Engineer: The target is a DUF3316 domain-containing protein from Vibrio, and the binder is a nanobody.

Target sequence: MIKVVSIATILMIASTAATAGGYRMYSDTKVVNGDSAISKEAAYAQGRDIISDIDSMSSQELTRHLSLGLWHPEVTRSLEIKDSTVTLTEKMGADGQITYQPVVHVDYNYRAFDRD

Starting nanobody: EVQLVESGGGVVQPGGSLRLSCAASGFTFSSYSMSWVRQAPGKGPEWVSSISRKGAYTLYADSVKGRFTISRDNSKNTLYLQMNSLRPEDTALYYCARDNYNSDSLSPLEALDHSSQGTLVTVSS

Modelled complex:
């Protein structure tokens, strides 16, 4: 169940502290799902590869490819990945087979002009 | 002298499959995200798919999801597009392109800085 997760995401943008000069640092998390695998080892390996790819991207690539919704070039250029972690979602399909989907959580910061 | 040379186009019946290839030279292929773009007769270019530098993250236009698969082989400097369940509306000139990682554009299509000439895919009964 996704609680009104969109509310939390929206509020995170509004809740980050402001700094002098009218710019604030905002924090948010992007979730990137990989493909299901039949073993935990393969799922974690895929997750590690996703993190490696994301870490290699420029701030502009990240905004564009992960659809982060940052609208201004200076905001995009301030983007910084703070942490990336992998969890696995275990699912049983209709055929009874258990699979593991890697879920990558990308925590990032950016600076934007203060908003209400 | 960035060069991208595609192949694999042709005529196929609806429901058929084709695999496009794009050979890259003149740059470090593994350092760039890559994309496929298509242009149907009488229409503007349409972004189809993108793939990250190591191939672990892929994106697709809604119109091709589940039917097309982008992949790459960095040891061969080659980008691929496997196209299954082809429909007449997939008829277009298909070309590969390199992502400009310094582009401020929010659009994958507008961020591309080099492209191949294109290969024609015709889907007709």
């Amino acid at each position: 169940m996704i609680k009104v997760v969109s509310i939390a995401t929206i509020l995170m943008i509004a809740s980050t502290a402001a700094t002098a000069g009218g710019y604030r640092m905002y924090s948010d998390t992007k979730v990137v799902n990989g493909d299901s695998a039949i073993s935990k080892e393969a799922a974690y390996a895929q997750g590690r590869d996703i993190i490696s790819d994301i870490d290699s991207m420029s701030s502009q690539e990240l905004t564009r490819h992960l659809s982060l919704g940052l609208w201004h070039p200076e905001v995009t250029r301030s983007l910084e990945i703070k942490d990336s972690t992998v969890t696995l979602t275990e699912k049983m399909g209709a055929d009874g087979q258990i699979t593991y989907q890697p879920v990558v959580h990308v925590d990032y910061n950016y600076r934007a002009f203060d908003r209400d | 002298e960035v060069q991208l040379v595609e192949s694999g186009g042709g005529v196929v019946q609806p429901g058929g499959s084709l695999r496009l290839s794009c050979a890259a030279s003149g740059f470090t292929f593994s350092s760039y995200s890559m994309s496929w773009v298509r242009q149907a007769p009488g229409k503007g270019p349409e972004w189809v798919s993108s793939i990250s530098r190591k191939g672990a993250y892929t994106l697709y236009a809604d119109s091709v999801k589940g039917r097309f698969t982008i992949s790459r082989d960095n040891s061969k400097n080659t980008l691929y597009l496997q196209m299954n369940s082809l429909r007449p509306e997939d008829t277009a000139l298909y070309y590969c392109a390199r992502d400009n990682y310094n582009s401020d554009s929010l659009s994958p299509l507008e961020a591309l800085d080099h492209s191949s000439q294109g290969t024609l895919v015709t889907v007709s009964s």

What does the site look like?

Analyst: It is mostly helical, running from target Asp49 to Leu66, with Val32 and Trp71 nearby. Charged Asp53, Glu61 and Arg64 lie alongside nonpolar Ile50, Ile54 and Met57. Numbering is sequential along each chain and follows no antibody scheme. The structures, and every verdict on whether binding rises, falls or holds, are computed rather than measured.

Engineer: Binder Tyr101, in CDR3, rests against target Glu61 and hydrogen-bonds to Ser58 through its backbone. Is the Tyr101Phe mutant a poorer binder than the starting design?

Analyst: No, it is predicted to be equivalent, so the start remains the running best. Both contacts survive, suggesting that the hydroxyl contributes little.

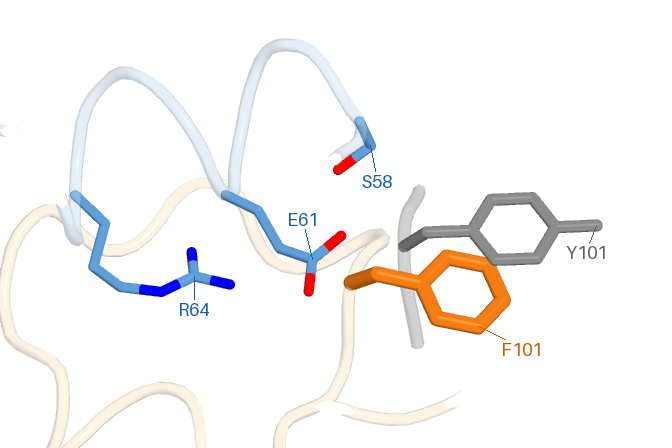
Tyr101Phe, with the old side chain gray, the new one orange, and target Ser58, Glu61 and Arg64 blue. In every panel, a dashed line is a polar contact in that particular model; the text follows the consensus of the predictions, so the two can differ.

Engineer: Which direction does affinity move with Tyr101Pro, at the same spot?

Analyst: Upward, in the prediction, and this becomes the running best. Proline keeps the same two contacts, so they don't explain the gain. Its ring restricts the backbone and may hold the loop in a suitable shape.

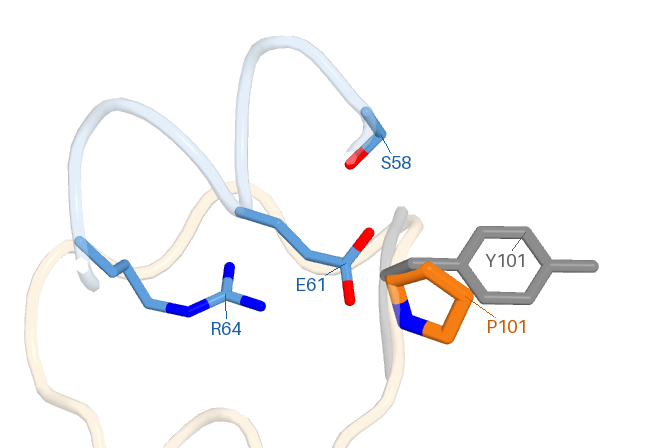
Tyr101Pro beside target Ser58, Glu61 and Arg64.

Engineer: Asp99 in CDR3 forms a salt bridge with target Arg64 but lies near the like-charged Glu61. If Asp99Leu were made, would binding suffer?

Analyst: Yes, predicted binding would suffer badly, so Asp99 stays. The mutant cannot be placed reliably on the target, leaving its contacts unknown. The salt bridge probably outweighs any repulsion.

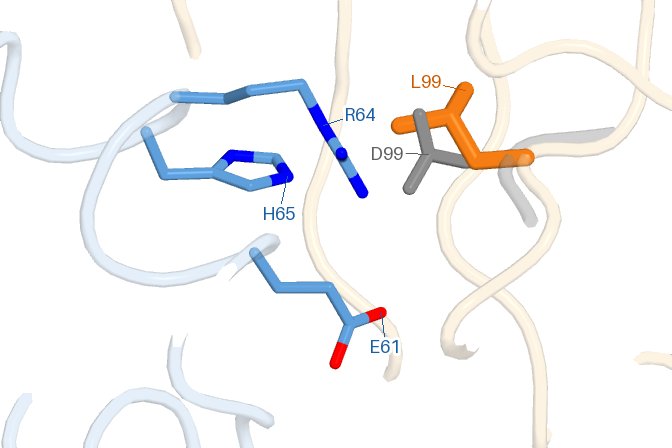
Asp99Leu with target Glu61, Arg64 and His65.

Engineer: Arg53 in CDR2 pairs with target Glu61, lies against Ser56 and hydrogen-bonds to that serine's backbone. Is Arg53Thr a poorer binder than the running best?

Analyst: Yes, it is modelled as poorer and is dropped. Threonine hydrogen-bonds to target Asp53 and Ser56, but the Glu61 salt bridge goes, as does the one between binder Asp99 and target Arg64. The new bonds apparently cannot replace two charge pairs.

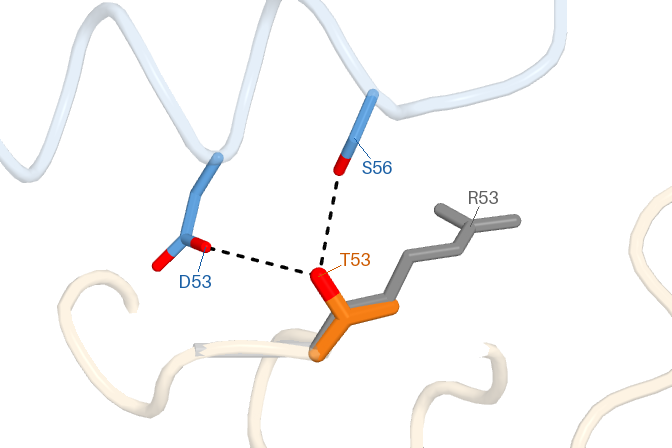
Arg53Thr near target Asp53 and Ser56, with the old binder laid onto the new pose.

Engineer: Gly55 in CDR2 only grazes target Asp53. Which way does affinity move with Gly55Glu?

Analyst: Downward, by the computation, so glycine stays. Glutamate adds no real contact, and binder Arg53 loses its bond to the backbone of target Ser56. An acid near Asp53 may be repelled, or the turn may need glycine's flexibility.

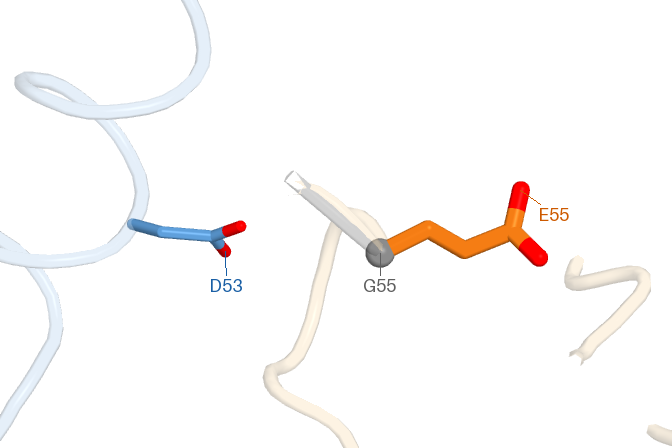
Gly55Glu next to target Asp53.

Engineer: Ala111 in CDR3 sits against target Arg64. Would binding suffer with Ala111Ser?

Analyst: No, it is expected to hold steady, and alanine is retained. Serine keeps the contact and adds a hydrogen bond to Arg64, which may only repay the cost of displacing water.

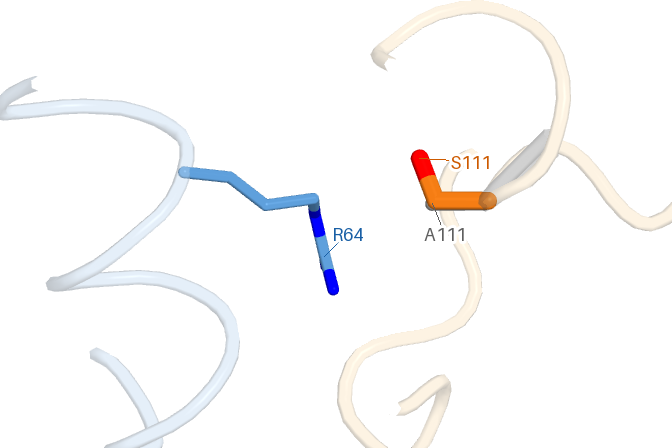
Ala111Ser with target Arg64.

Engineer: Asp104 in CDR3 hydrogen-bonds to target Gln60 and forms a salt bridge with Arg77. Is Asp104Trp a poorer binder?

Analyst: No, an equivalent one in the prediction, so the running best stands. Tryptophan spreads over target Gln60, Pro73, Thr76 and Arg77, perhaps trading polar contacts for packing of similar worth.

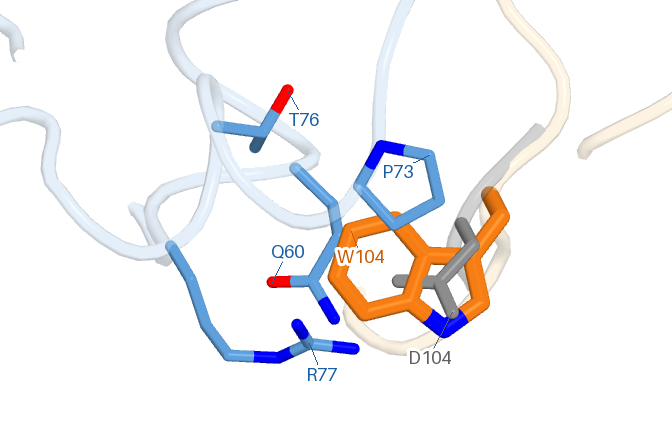
Asp104Trp among target Gln60, Pro73, Thr76 and Arg77.

Engineer: Tyr57 in CDR2 touches target Val32, His65 and Leu66, and hydrogen-bonds to the His65 backbone. Where does affinity go with Tyr57Ile?

Analyst: Predicted affinity goes up, and the mutation is carried forward. Isoleucine settles against target Ile50 and Ile54 instead, while binder Ser33 gains a hydrogen bond to target His65. A compact, branched side chain seems to suit this nonpolar helix face.

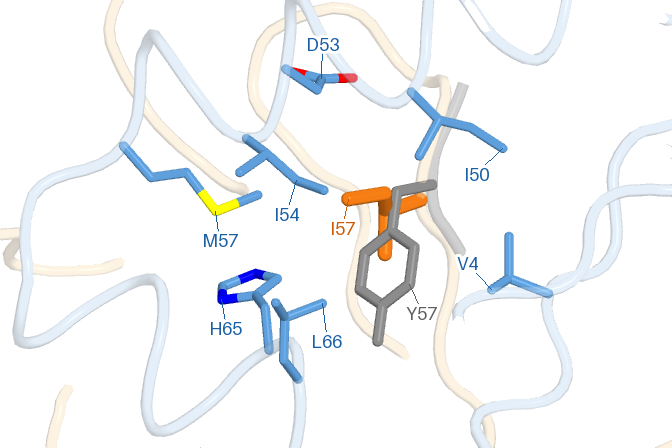
Tyr57Ile with target residues including Ile50, Ile54, His65 and Leu66.

Engineer: Ser33, in CDR1, now hydrogen-bonds to target Glu61 and His65. If Ser33Ile were made, would binding suffer?

Analyst: No, computed binding would actually improve, making this the running best. Isoleucine gives up those bonds and packs against target Met57, Glu61 and His65. Binder Asp99 gains a hydrogen bond to His65, and binder Leu106 and Pro108 reach target Thr63 and His65 respectively, though binder Asp104 leaves target Pro73. Burying more nonpolar surface is the likely benefit.

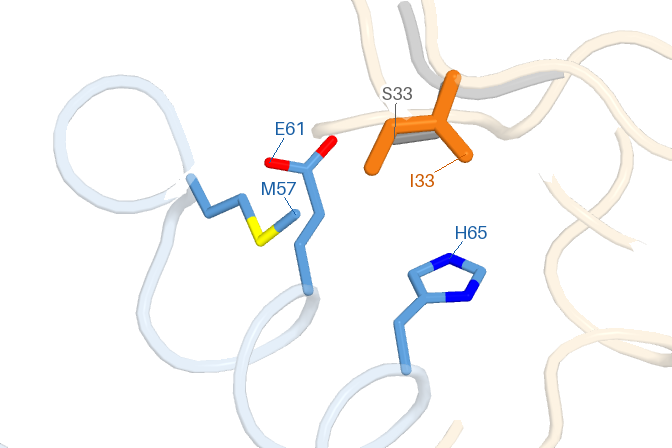
Ser33Ile beside target Met57, Glu61 and His65.

Engineer: Binder Ile57 lies against target Ile50, Asp53 and Ile54. Is Ile57Trp a poorer binder than the running best?

Analyst: Yes, it is predicted to be far poorer, so isoleucine stays. Tryptophan contacts target Val32, Met57, His65 and Leu66, much as tyrosine does. Both aromatics miss Ile50 and Ile54, which suggests that fitting this patch matters more than size.

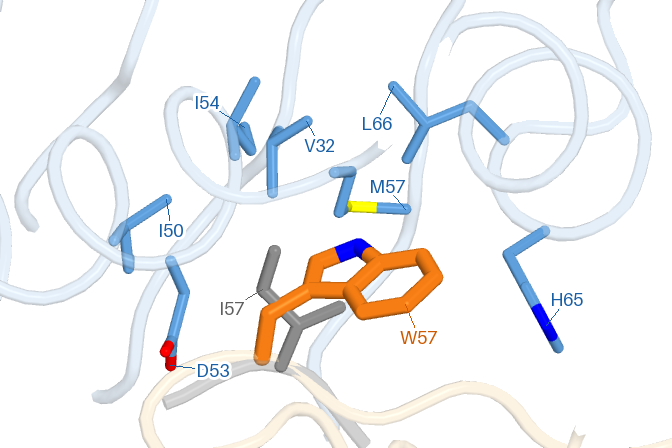
Ile57Trp with target residues including Val32, Ile50, Ile54, Met57 and His65.

Engineer: Binder Ala111 still rests on target Arg64. Which direction does affinity move with Ala111Gly?

Analyst: Nowhere; the predicted affinity stays put, and so does alanine. Glycine hardly reaches Arg64. Binder Pro101 picks up contact with target Glu61, while binder Leu106 loses target Thr63. With serine also tolerated, the exact small residue seems unimportant.

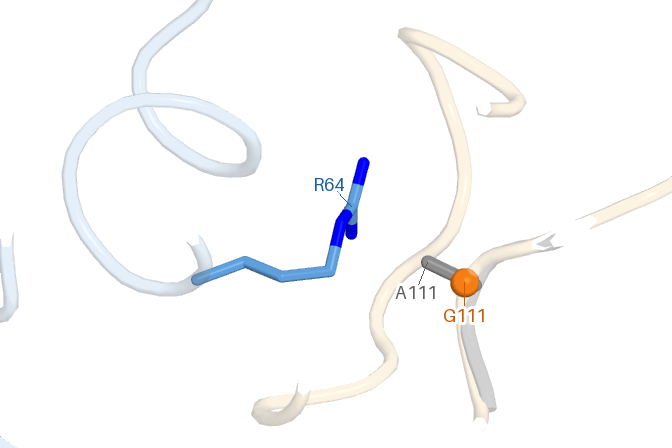
Ala111Gly near target Arg64, with the old binder superimposed on the new pose.

Engineer: Ser105 in CDR3 hydrogen-bonds to target Arg64 through its backbone. Would Ser105Asp hurt binding?

Analyst: No, modelled binding holds steady, and the mutation is not kept. The backbone bond persists and the acid forms no salt bridge, probably because it points away from the target.

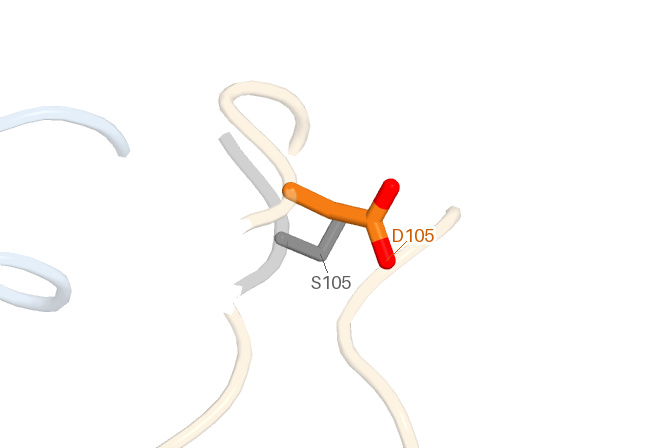
Ser105Asp, with no target residue close enough to be drawn.

Engineer: Pro108 in CDR3 leans on target Arg64 and His65. Is Pro108Leu a poorer binder?

Analyst: No, it is computed to be equivalent, and proline remains. Leucine touches the same pair, so either nonpolar side chain appears adequate.

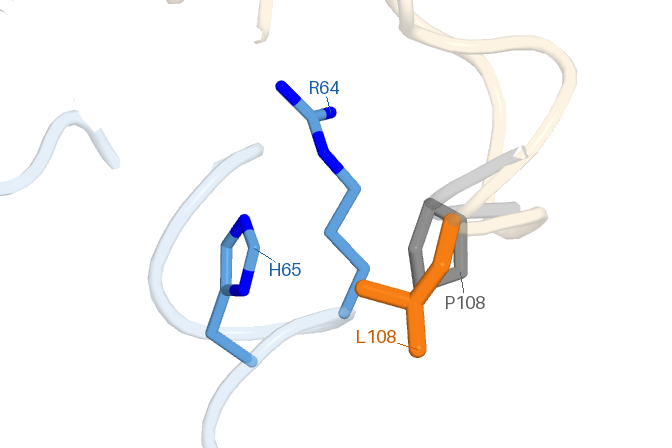
Pro108Leu beside target Arg64 and His65.

Engineer: Asn100 in CDR3 also uses its backbone to bond with target Arg64. Which way does affinity move with Asn100Glu?

Analyst: It is predicted to stay level, leaving the running best unchanged. Binder Asp104 regains target Pro73, and binder Leu106 loses target Thr63. The backbone bond survives, which may be why the side chain matters little.

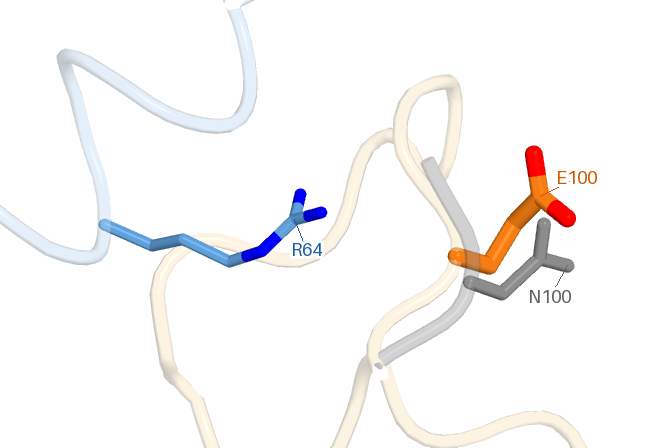
Asn100Glu with target Arg64.

Engineer: Ala56 in CDR2 nestles against target Asp49 and Ile50, with a backbone bond to Asp53. If Ala56Trp were made, would binding suffer?

Analyst: Yes, it is expected to suffer, so alanine stays. Tryptophan keeps those contacts and adds target Gln46, and binder Ser50, Arg53 and Lys54 gain contacts too. However, binder Ile57 loses target Ile50, and binder Pro108 loses target His65. The large ring may shift the interface away from more useful packing.

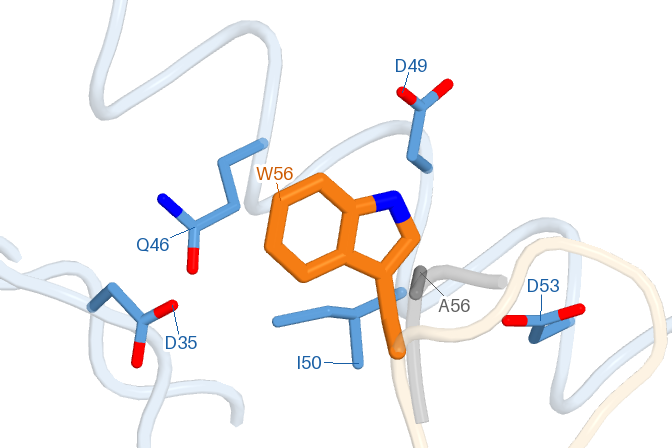
Ala56Trp among target Asp35, Gln46, Asp49, Ile50 and Asp53.

Engineer: In the running best, binder Asp104 only brushes target Gln60. Is Asp104Met a poorer binder?

Analyst: No, the prediction makes it equivalent, and it is not adopted. Methionine makes fuller contact with Gln60, but as with tryptophan, packing at this edge seems to add little.

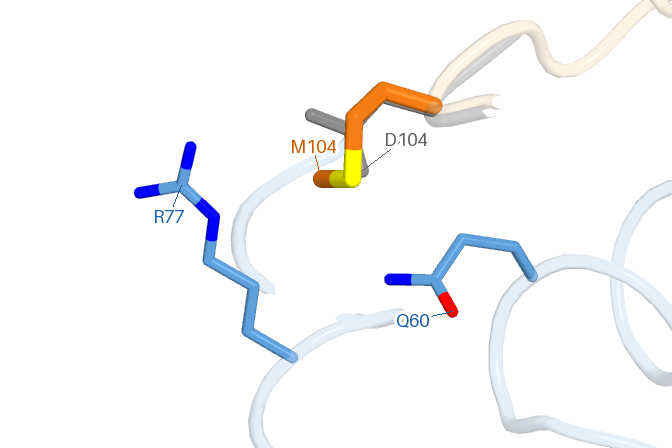
Asp104Met near target Gln60 and Arg77.

Engineer: Returning to binder Ser105 and its backbone bond to target Arg64, where does affinity go with Ser105Ala?

Analyst: Nowhere, as modelled, so serine remains. The bond holds, though binder Leu106 loses target Thr63. Together with aspartate, this suggests that the main chain does the work here.

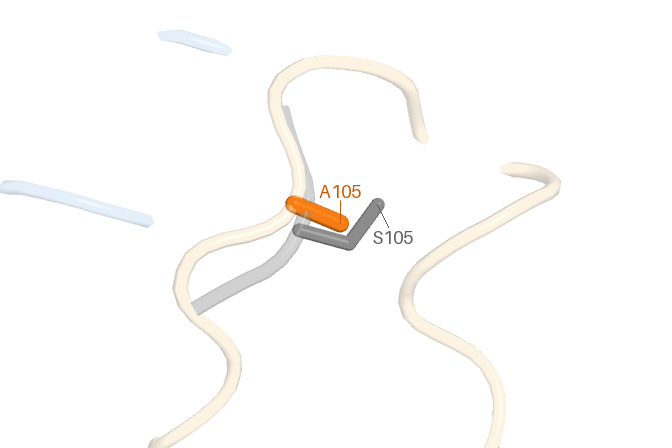
Ser105Ala, with no target residue near enough to show.

Engineer: Ser103 in CDR3 makes another backbone bond to target Arg64. Would binding suffer with Ser103Tyr?

Analyst: No, predicted binding would hold steady, and the running best stands. Binder Pro101 and Asp104 gain contact with target Glu61 and Gln60 respectively, while binder Ile57 and Pro108 lose target Asp53 and His65. The backbone bond remains and is probably what counts.

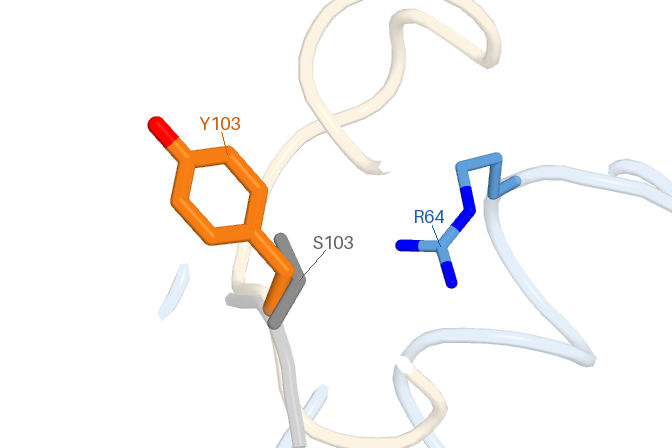
Ser103Tyr beside target Arg64.

Engineer: Which design is best overall?

Analyst: The one carrying Ser33Ile, Tyr57Ile and Tyr101Pro. It is predicted to bind far better than the start, with a confidently modelled interface.

Its sequence: EVQLVESGGGVVQPGGSLRLSCAASGFTFSSYIMSWVRQAPGKGPEWVSSISRKGAITLYADSVKGRFTISRDNSKNTLYLQMNSLRPEDTALYYCARDNPNSDSLSPLEALDHSSQGTLVTVSS

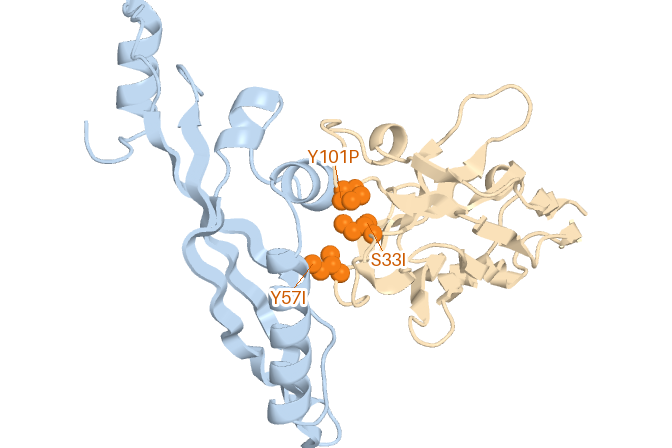
The whole final complex, with the target pale blue, the binder pale orange and side chains that differ from the start as orange spheres.

Engineer: What does this target want from a binder?

Analyst: The predictions favor branched, nonpolar side chains at binder positions 33 and 57, the first against target Met57, Glu61 and His65, the second against Ile50 and Ile54. They also favor proline at binder position 101, possibly for loop shape.

Around that packing, they favor keeping two salt bridges: binder Arg53 to target Glu61, and binder Asp99 to target Arg64. In the model, binder Ser52 and the backbones of Lys54 and Ala56 hold target Asp53, while the backbones of binder positions 100, 103 and 105 hold Arg64. Those last three tolerate the replacements tried without improving, as do 104, 108 and 111.

The predictions argue against aromatics at binder position 57, tryptophan at 56, glutamate at 55, and giving up either salt bridge. Extra contacts alone do not ensure better predicted binding, especially when they cost the fit against the target's nonpolar helix face.